Changes to a minibinder against a DUF1493 domain-containing protein

The target is a DUF1493 domain-containing protein from Burkholderiaceae.

Target sequence: MDKLWPEVEAFVRKEAGVSARKLITPLTSLEDDLDITGDDAGEFMVRFFEHFRIEVGDYDFNRYFLTEGSGVALLFTMFSKKRRESLKRVPLTVGMLVNAVRLKRWDSSQIELLHDT

Starting binder sequence: QKEEEEENERDRSFIEFIEEMINRAEYRLRAHRGGSGKKGRKRVKRKIDMLETMLEKVKKRRKEEKKKHSQ

Here is the predicted structure of the unmutated complex.
Amino acid sequence: MDKLWPEVEAFVRKEAGVSARKLITPLTSLEDDLDITGDDAGEFMVRFFEHFRIEVGDYDFNRYFLTEGSGVALLFTMFSKKRRESLKRVPLTVGMLVNAVRLKRWDSSQIELLHDT
Amino acid sequence: QKEEEEENERDRSFIEFIEEMINRAEYRLRAHRGGSGKKGRKRVKRKIDMLETMLEKVKKRRKEEKKKHSQ
């Protein structure tokens, strides 16, 4: 259906080291399902923007990924279940990556509303 | 011409983003300095090296694009 899906899926599998047997769908979360966090998330998004030549736009790292640091990460881990519900961080999914490639710019309001199943 | 200007602006924004990611990783590297996280420090340093390599690549690309435009 969408020619972009195979290209984005392949990129994600390569960069996240995802087994060929593991299913990736547009709802797969980079952090929750693929364990891409912290500096891994920074590196991943830099490679993503470069590979697909996407304008960074209004991309905000802190909206989608937890900040890692020994003191801050430890405190967040201690309260993570209750804190997650309070903070309502937005999951970044593979479908959102496809949306970014389609739009050629990170426009968070459009990317987060456009779901490709 | 419009597409060339958009490409140069995209690279300017991308450079700023890469620099932000480097700054975050360097902050994390300092956080590991006094701890027992030897593997963690090496992993973060490797990521900083990759980010700096990408930064230099994009800066060089943008510089060459500006040079072509001004000639």

Every structure and binding outcome described here comes from calculation rather than experiment.

1. The first design makes the changes F14L and L51V in the starting binder. Phe14, on the binder's first helix, lies against target Val46, Phe49, Glu50 and Val56, and Leu51, on the second helix, also meets Val46. The pair is predicted to impair binding greatly, and no reliable complex emerges. Shrinking two side chains around the same valine may leave it poorly covered, although their effects cannot be separated.

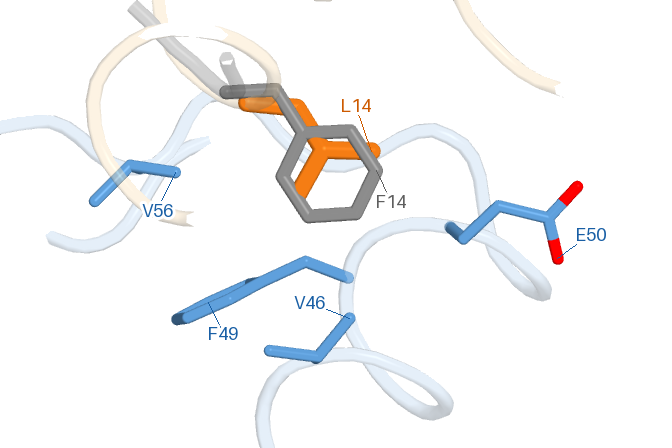
F14L beside target Val46, Phe49, Glu50 and Val56, with the old side chain gray, the new one orange and target residues blue. Each close-up shows one of several predicted models, with close polar atoms joined by dashes; the discussion ignores those that don't recur across predictions.

2. E7D shortens binder Glu7, which has no lasting contact with the target, and L51T replaces the leucine that touches target Val46. The calculation strongly disfavors the design and cannot place it with confidence. Position 51 is the likelier cause, since a short, polar threonine would be a poor substitute for leucine against a nonpolar side chain.

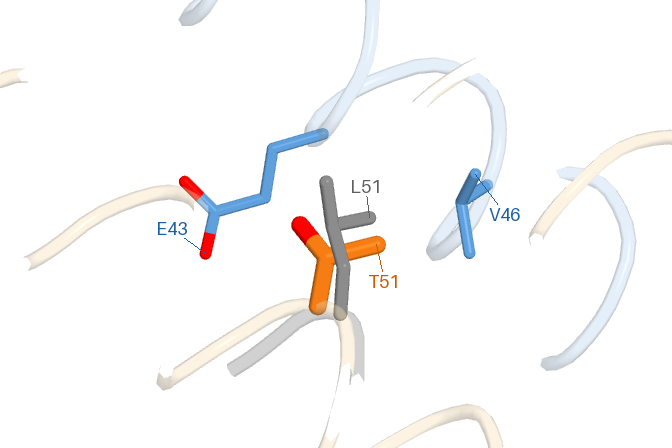
L51T with target Glu43 and Val46.

3. E7K reverses the charge at the binder's non-contacting position 7, while M50R replaces a methionine resting against target Glu43 and Arg47. Predicted binding is essentially unchanged, so the starting binder remains the running best. Lys7 makes no stable contact. Arg50 forms a salt bridge with Glu43 but sits near the like-charged Arg47, and binder Lys47 loses its own bridge to Glu43. Amid small shifts elsewhere, the design appears to trade one charge pair for another.

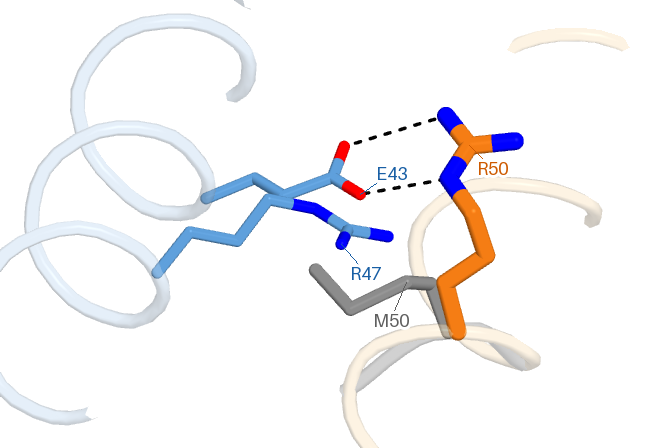
M50R with target Glu43 and Arg47.

4. R10H and L51I alter both helices. Binder Arg10 lies along target Arg53 and Glu55, despite sharing the charge of the former, and Leu51 contacts target Val46. This combination is predicted to impair binding severely. His10 retains only Glu55, and Ile51 touches Glu43 instead of Val46, although binder Met21 now reaches that valine. Reduced packing at either changed position could outweigh any relief of charge repulsion.

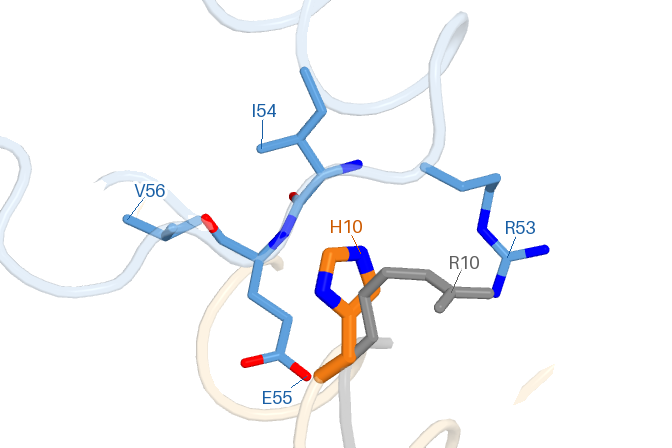
R10H with target Arg53, Ile54, Glu55 and Val56.

5. F14V reduces the binder ring that meets target Val46, Phe49, Glu50 and Val56. It comes with R61W, which replaces an arginine paired with target Glu50 and close to target Arg53. The design is heavily disfavored by the calculation, with no dependable binding arrangement. Valine may be too short to reach the target from position 14, and tryptophan cannot supply the salt bridge, so either change could be responsible.

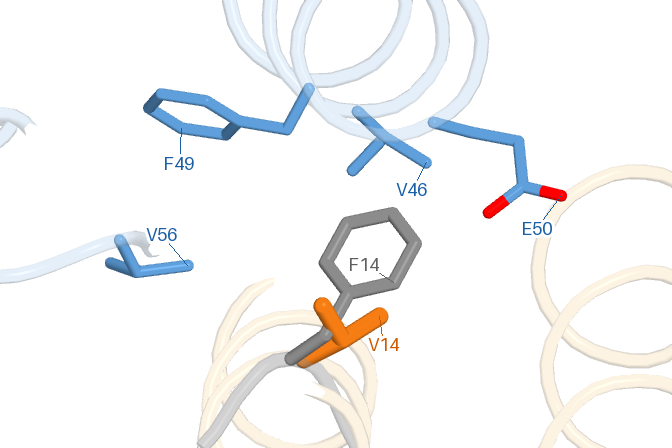
F14V, laid onto the earlier design's pose, with target Val46, Phe49, Glu50 and Val56.

6. This design combines R10Y, at the binder arginine beside target Arg53 and Glu55, with M54K, at a methionine touching target Val46 and Glu50. A large loss of binding is predicted. Tyr10 hydrogen-bonds to the backbone of target Phe49 and contacts Arg53, Ile54 and Glu55. Lys54 keeps the methionine's neighbors and pairs with Glu50, but binder Lys57 and Arg61 both lose their bridges to it. The added lysine may displace these partners while also bringing charge close to nonpolar Val46.

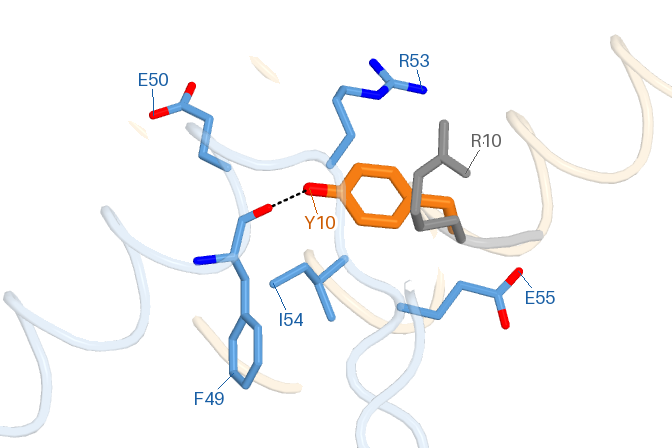
R10Y with target Phe49, Glu50, Arg53, Ile54 and Glu55.

7. F14Y and F17Y each add a hydroxyl to a ring on the binder's first helix. Both phenylalanines contact target Val46, Phe49 and Val56; Phe14 also reaches Glu50, and Phe17 reaches Met45 and Tyr59. Together the changes are predicted to impair binding sharply, leaving the complex unresolved. This largely hydrophobic patch may lack room or hydrogen-bond partners for a buried hydroxyl.

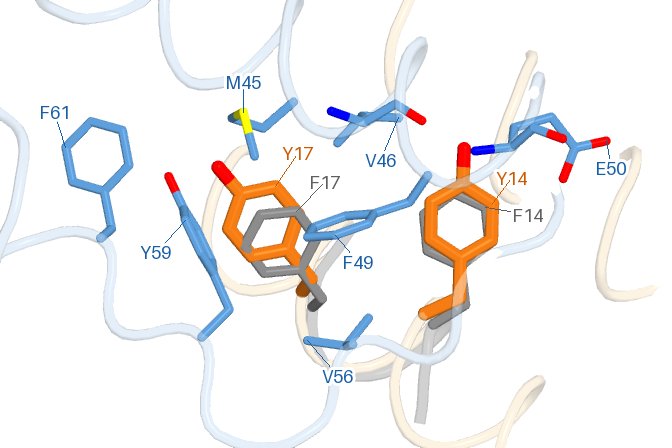
F17Y and F14Y, laid onto the earlier design's pose, with target Met45, Val46, Phe49, Glu50, Val56, Tyr59 and Phe61.

8. E7D, away from the binder's contact surface, is now paired with R43L, which replaces an arginine bridged to target Asp40. The calculation is about indifferent, and the running best stands. Neither Asp7 nor Leu43 holds a contact with the target. The Arg43 bridge therefore seems dispensable, and the tolerance of E7D here points to L51T as the damaging change in design 2.

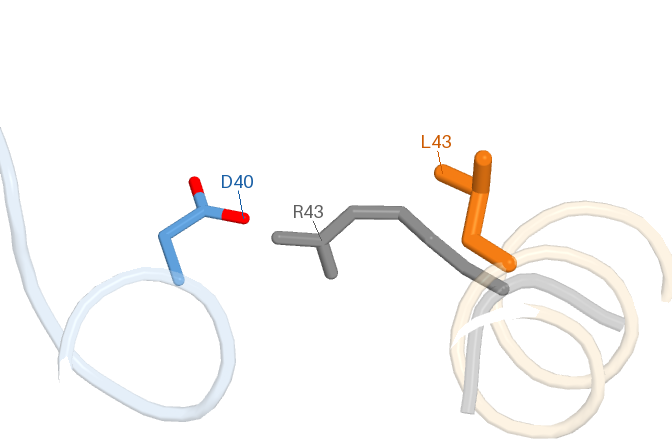
R43L with target Asp40.

9. F17I replaces the binder ring seated among target Met45, Val46, Phe49, Val56 and Tyr59, and A25K enlarges an alanine that only grazes target Asp39. The design is strongly disfavored, and its placement on the target is uncertain. Isoleucine probably cannot fill the space of the ring. Lysine could in principle pair with Asp39, but it may also be too long for so close an approach.

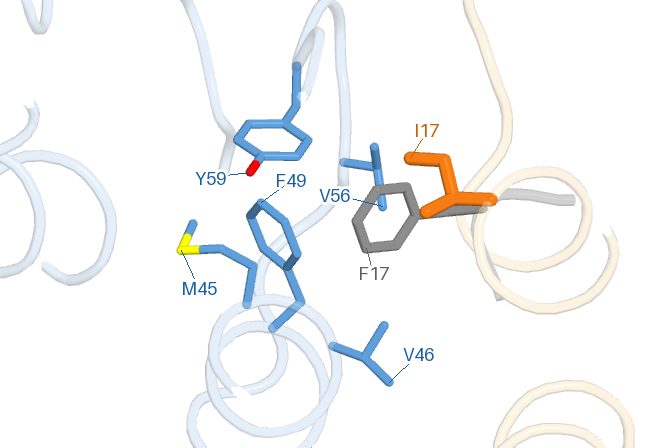
F17I with target Met45, Val46, Phe49, Val56 and Tyr59.

10. F17L puts leucine in place of the same binder ring, and R61H replaces the arginine bridged to target Glu50. Predicted binding falls steeply, and no trustworthy pose is found. Leucine lacks the broad, flat face of phenylalanine, while histidine is shorter than arginine and usually uncharged. Both losses are plausible contributors, and this design does not distinguish them.

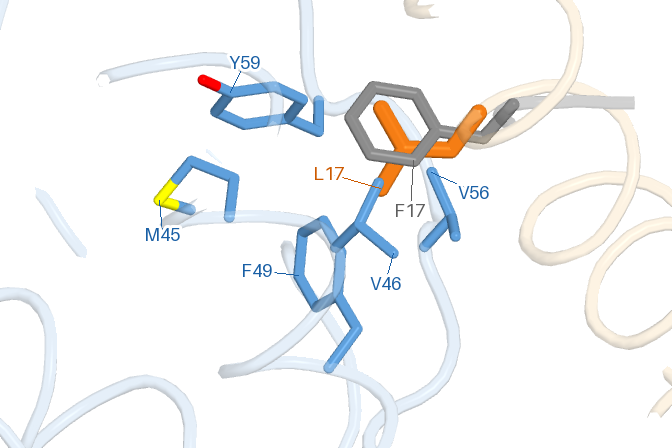
F17L, laid onto the earlier design's pose, with target Met45, Val46, Phe49, Val56 and Tyr59.

11. A31K changes a binder alanine with no regular target partner, and M50R again replaces the methionine against target Glu43 and Arg47. The changes leave predicted binding about level and are not kept. Lys31 stays out of the interface. As in design 3, Arg50 pairs with Glu43 near target Arg47 while binder Lys47 loses that glutamate, supporting the idea of an exchange with no net benefit.

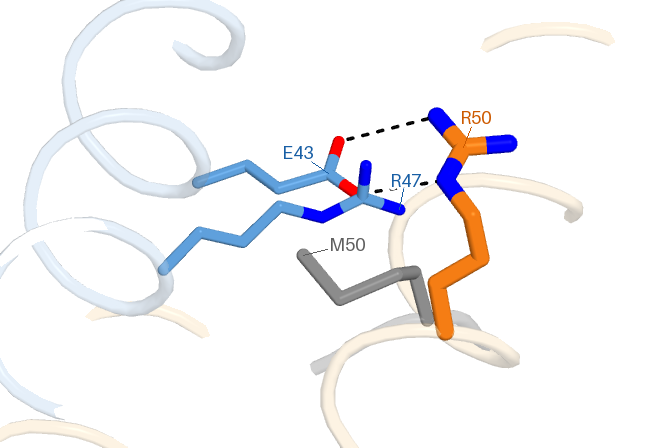
M50R with target Glu43 and Arg47.

12. R28H and R61Y replace arginines on different binder helices. Arg28 forms salt bridges with target Asp39 and Glu68, hydrogen-bonds to the Glu68 backbone and touches Gly69, while Arg61 pairs with target Glu50. The pair is predicted to impair binding greatly, and the calculation settles on no credible complex. Removing positive charge opposite two separate acidic sites may leave the binder poorly anchored.

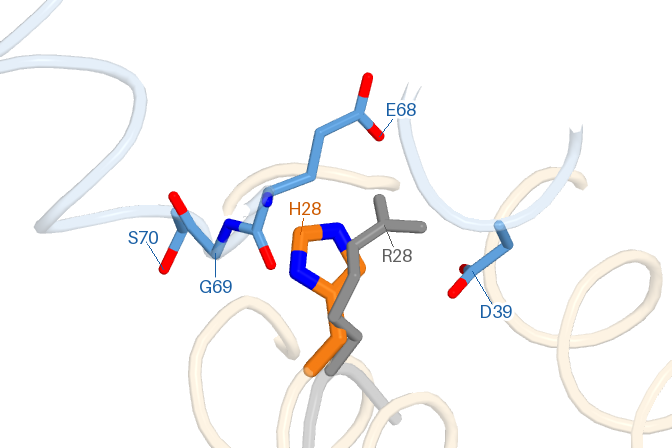
R28H, laid onto the earlier design's pose, with target Asp39, Glu68, Gly69 and Ser70.

13. S13Q lengthens a binder serine that just brushes target Val56. K47I replaces a lysine that lies against target Asp39 and Asp40 and forms salt bridges with Asp40 and Glu43. The design is predicted to improve binding and becomes the running best, carrying both changes forward. Gln13 rests against target Glu55 and hydrogen-bonds to it and to the backbone of Gly57. Ile47 contacts Asp39, Asp40 and Glu43 without charge pairing. The glutamine's reach into the loop is a plausible source of the gain, but isoleucine packing may also contribute.

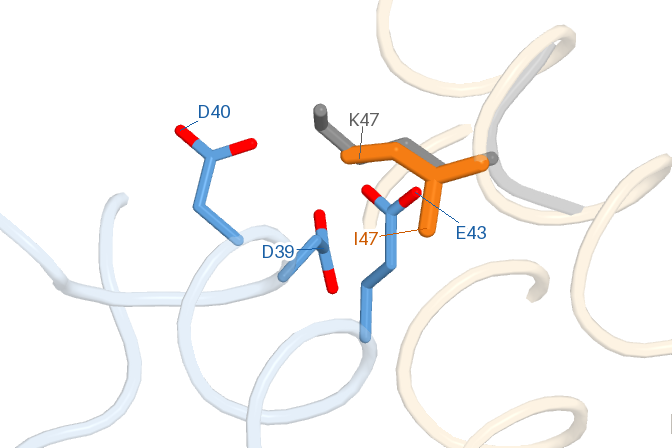
K47I with target Asp39, Asp40 and Glu43.

14. In the new running best, R24N shortens a binder arginine that touches target Phe61 and hydrogen-bonds to Asn62, and H32R changes a residue outside the interface. The calculation shows no clear preference, and neither change is retained. Asn24 makes only glancing contact with target Ser70, and Arg32 finds no consistent partner. The contacts of Arg24 appear to matter little in this background.

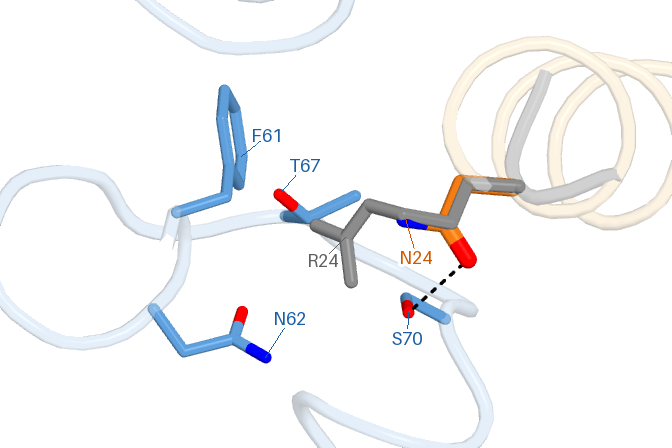
R24N with target Phe61, Asn62, Thr67 and Ser70.

15. I47L alters the branching of the binder residue against target Asp39, Asp40 and Glu43, and R61F replaces the arginine paired with target Glu50. The calculation disfavors this design by a wide margin and yields no reliable pose. Every replacement of Arg61 so far has accompanied such a result, which suggests that its charge or shape matters, though an effect of Leu47 cannot be excluded.

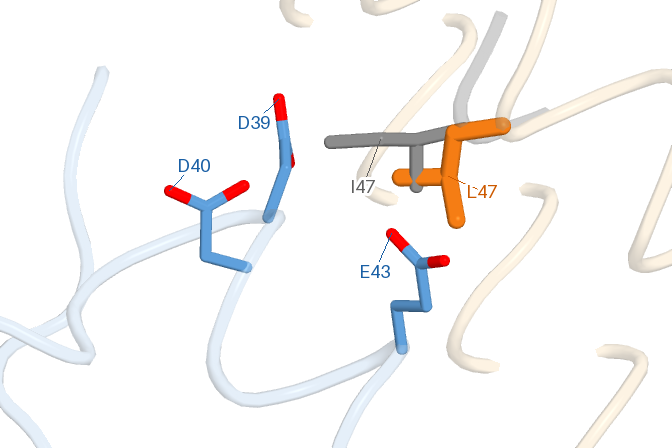
I47L with target Asp39, Asp40 and Glu43.

16. Q1S changes the binder's first residue, which lies clear of the target, and A25S adds a hydroxyl to the alanine at the edge of target Asp39. This design is favored by the calculation, and both changes enter the running best. Ser1 remains uninvolved, whereas Ser25 hydrogen-bonds to Asp39. Binder Arg24 also gains a salt bridge to that aspartate, and binder Val44 now touches it. A small donor seems to fit here and may help gather its neighbors around the carboxylate.

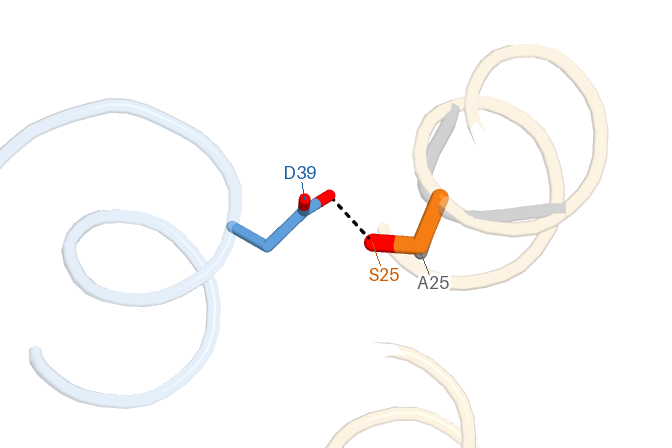
A25S with target Asp39.

17. M54Y and R61W introduce aromatic rings along the binder's second helix, where Met54 contacts target Val46 and Glu50 and Arg61 pairs with Glu50. They are predicted to impair binding severely, with no well-defined complex. The bulkier tyrosine may crowd the target helix, but loss of Arg61 would by itself fit the earlier pattern.

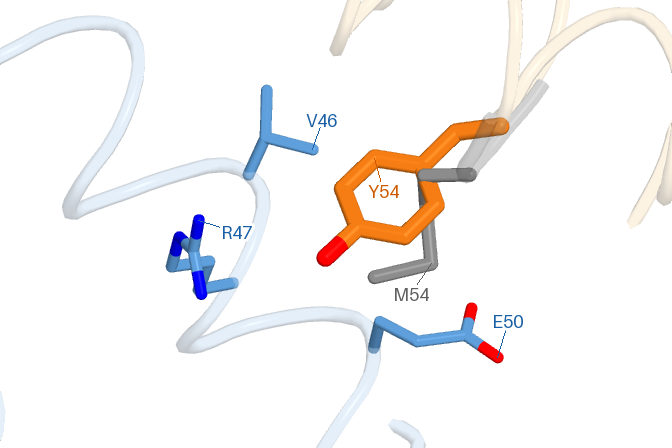
M54Y with target Val46, Arg47 and Glu50.

18. N8I changes a binder asparagine without a steady target partner, and F14L again replaces the ring against target Val46, Phe49, Glu50 and Val56. The pair is predicted to improve binding and is carried into the running best. Ile8 makes no lasting contact, and Leu14 keeps only Glu50. Binder Gln13 now touches Val56 and hydrogen-bonds to its backbone, while binder Met54 loses Val46 and binder Asp11 approaches the like-charged Glu50. These contacts do not fully explain the gain, although a smaller residue 14 may let the helix settle toward the loop. The contrast with design 1 could reflect the retained Leu51 or the other changes now present.

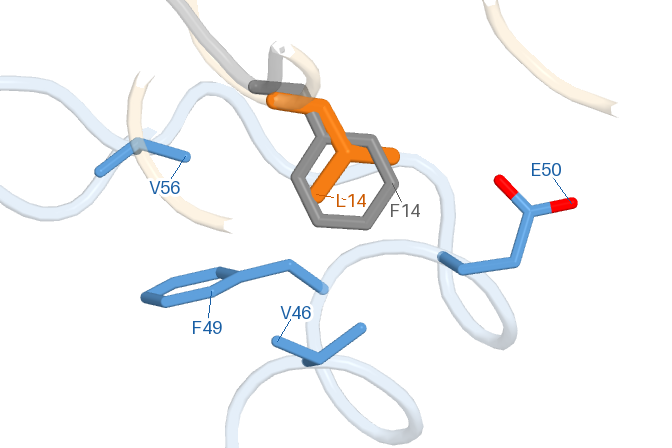
F14L with target Val46, Phe49, Glu50 and Val56.

19. R24K replaces the binder arginine that now pairs with target Asp39 and touches Phe61, and L51Y enlarges the leucine against target Val46. The design is disfavored by the calculation, and the running best is unchanged. Tyr51 contacts target Gly42, Glu43 and Val46 and hydrogen-bonds to the Glu43 backbone, but Lys24 only skims Asn62. Binder Ser25 and Val44 also lose Asp39. Disruption around this aspartate, which either change could cause, probably outweighs the tyrosine's added contacts.

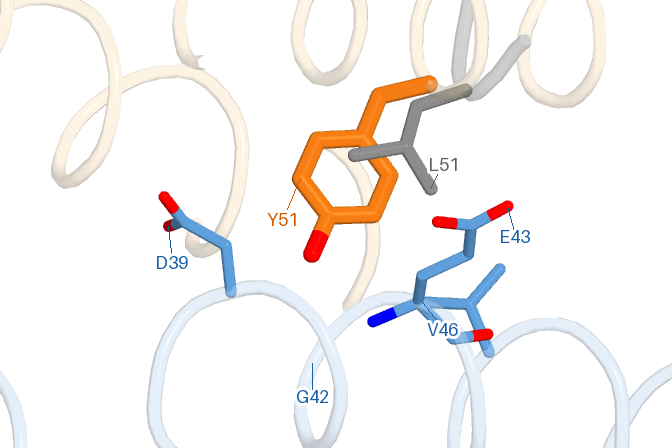
L51Y with target Asp39, Gly42, Glu43 and Val46.

The best design overall is design 18, which carries Q1S, N8I, S13Q, F14L, A25S and K47I. Its modelled interface is confident, and it is predicted to bind far better than the starting binder.

Final binder sequence: SKEEEEEIERDRQLIEFIEEMINRSEYRLRAHRGGSGKKGRKRVKRIIDMLETMLEKVKKRRKEEKKKHSQ

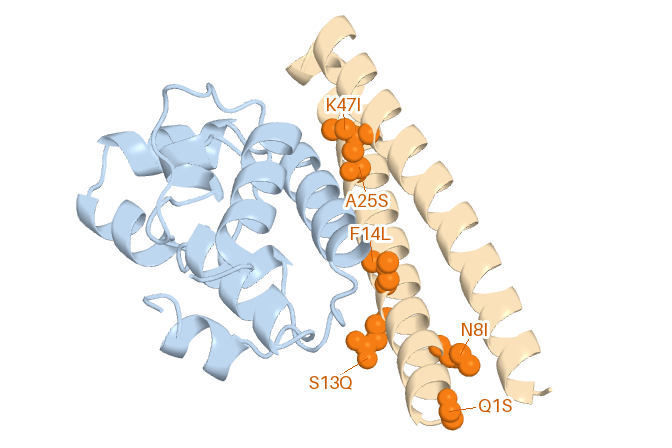
The whole final complex, with the target pale blue, the binder pale orange and side chains that differ from the start as orange spheres.

Against this target, the predictions favor a hydrophobic center flanked by polar contacts, with the caution that all changes were made in pairs. Binder Phe17 occupies the patch formed by target Met45, Val46, Phe49, Val56 and Tyr59. Binder Ile18 and Leu51 cover Val46, and Met21 meets target Gly42 and Phe61. Binder position 14 can take leucine in the final background and need not be aromatic.

On one flank, the favored designs surround target Asp39 with a small hydrogen-bond donor at binder position 25, arginines at 24 and 28, and the nonpolar Val44 and Ile47. On the other, binder Gln13 reaches the backbone of target Val56 and Gly57, Arg10 lies along target Arg53 to Glu55, and Lys57 and Arg61 pair with target Glu50.

The calculations argue against replacing binder Phe17 or Leu51, putting a ring in place of Arg10, Arg28 or Arg61, or introducing lysine or tyrosine at Met54. Added salt bridges bring no predicted gain where existing ones are lost in exchange, as at target Glu43 and Glu50.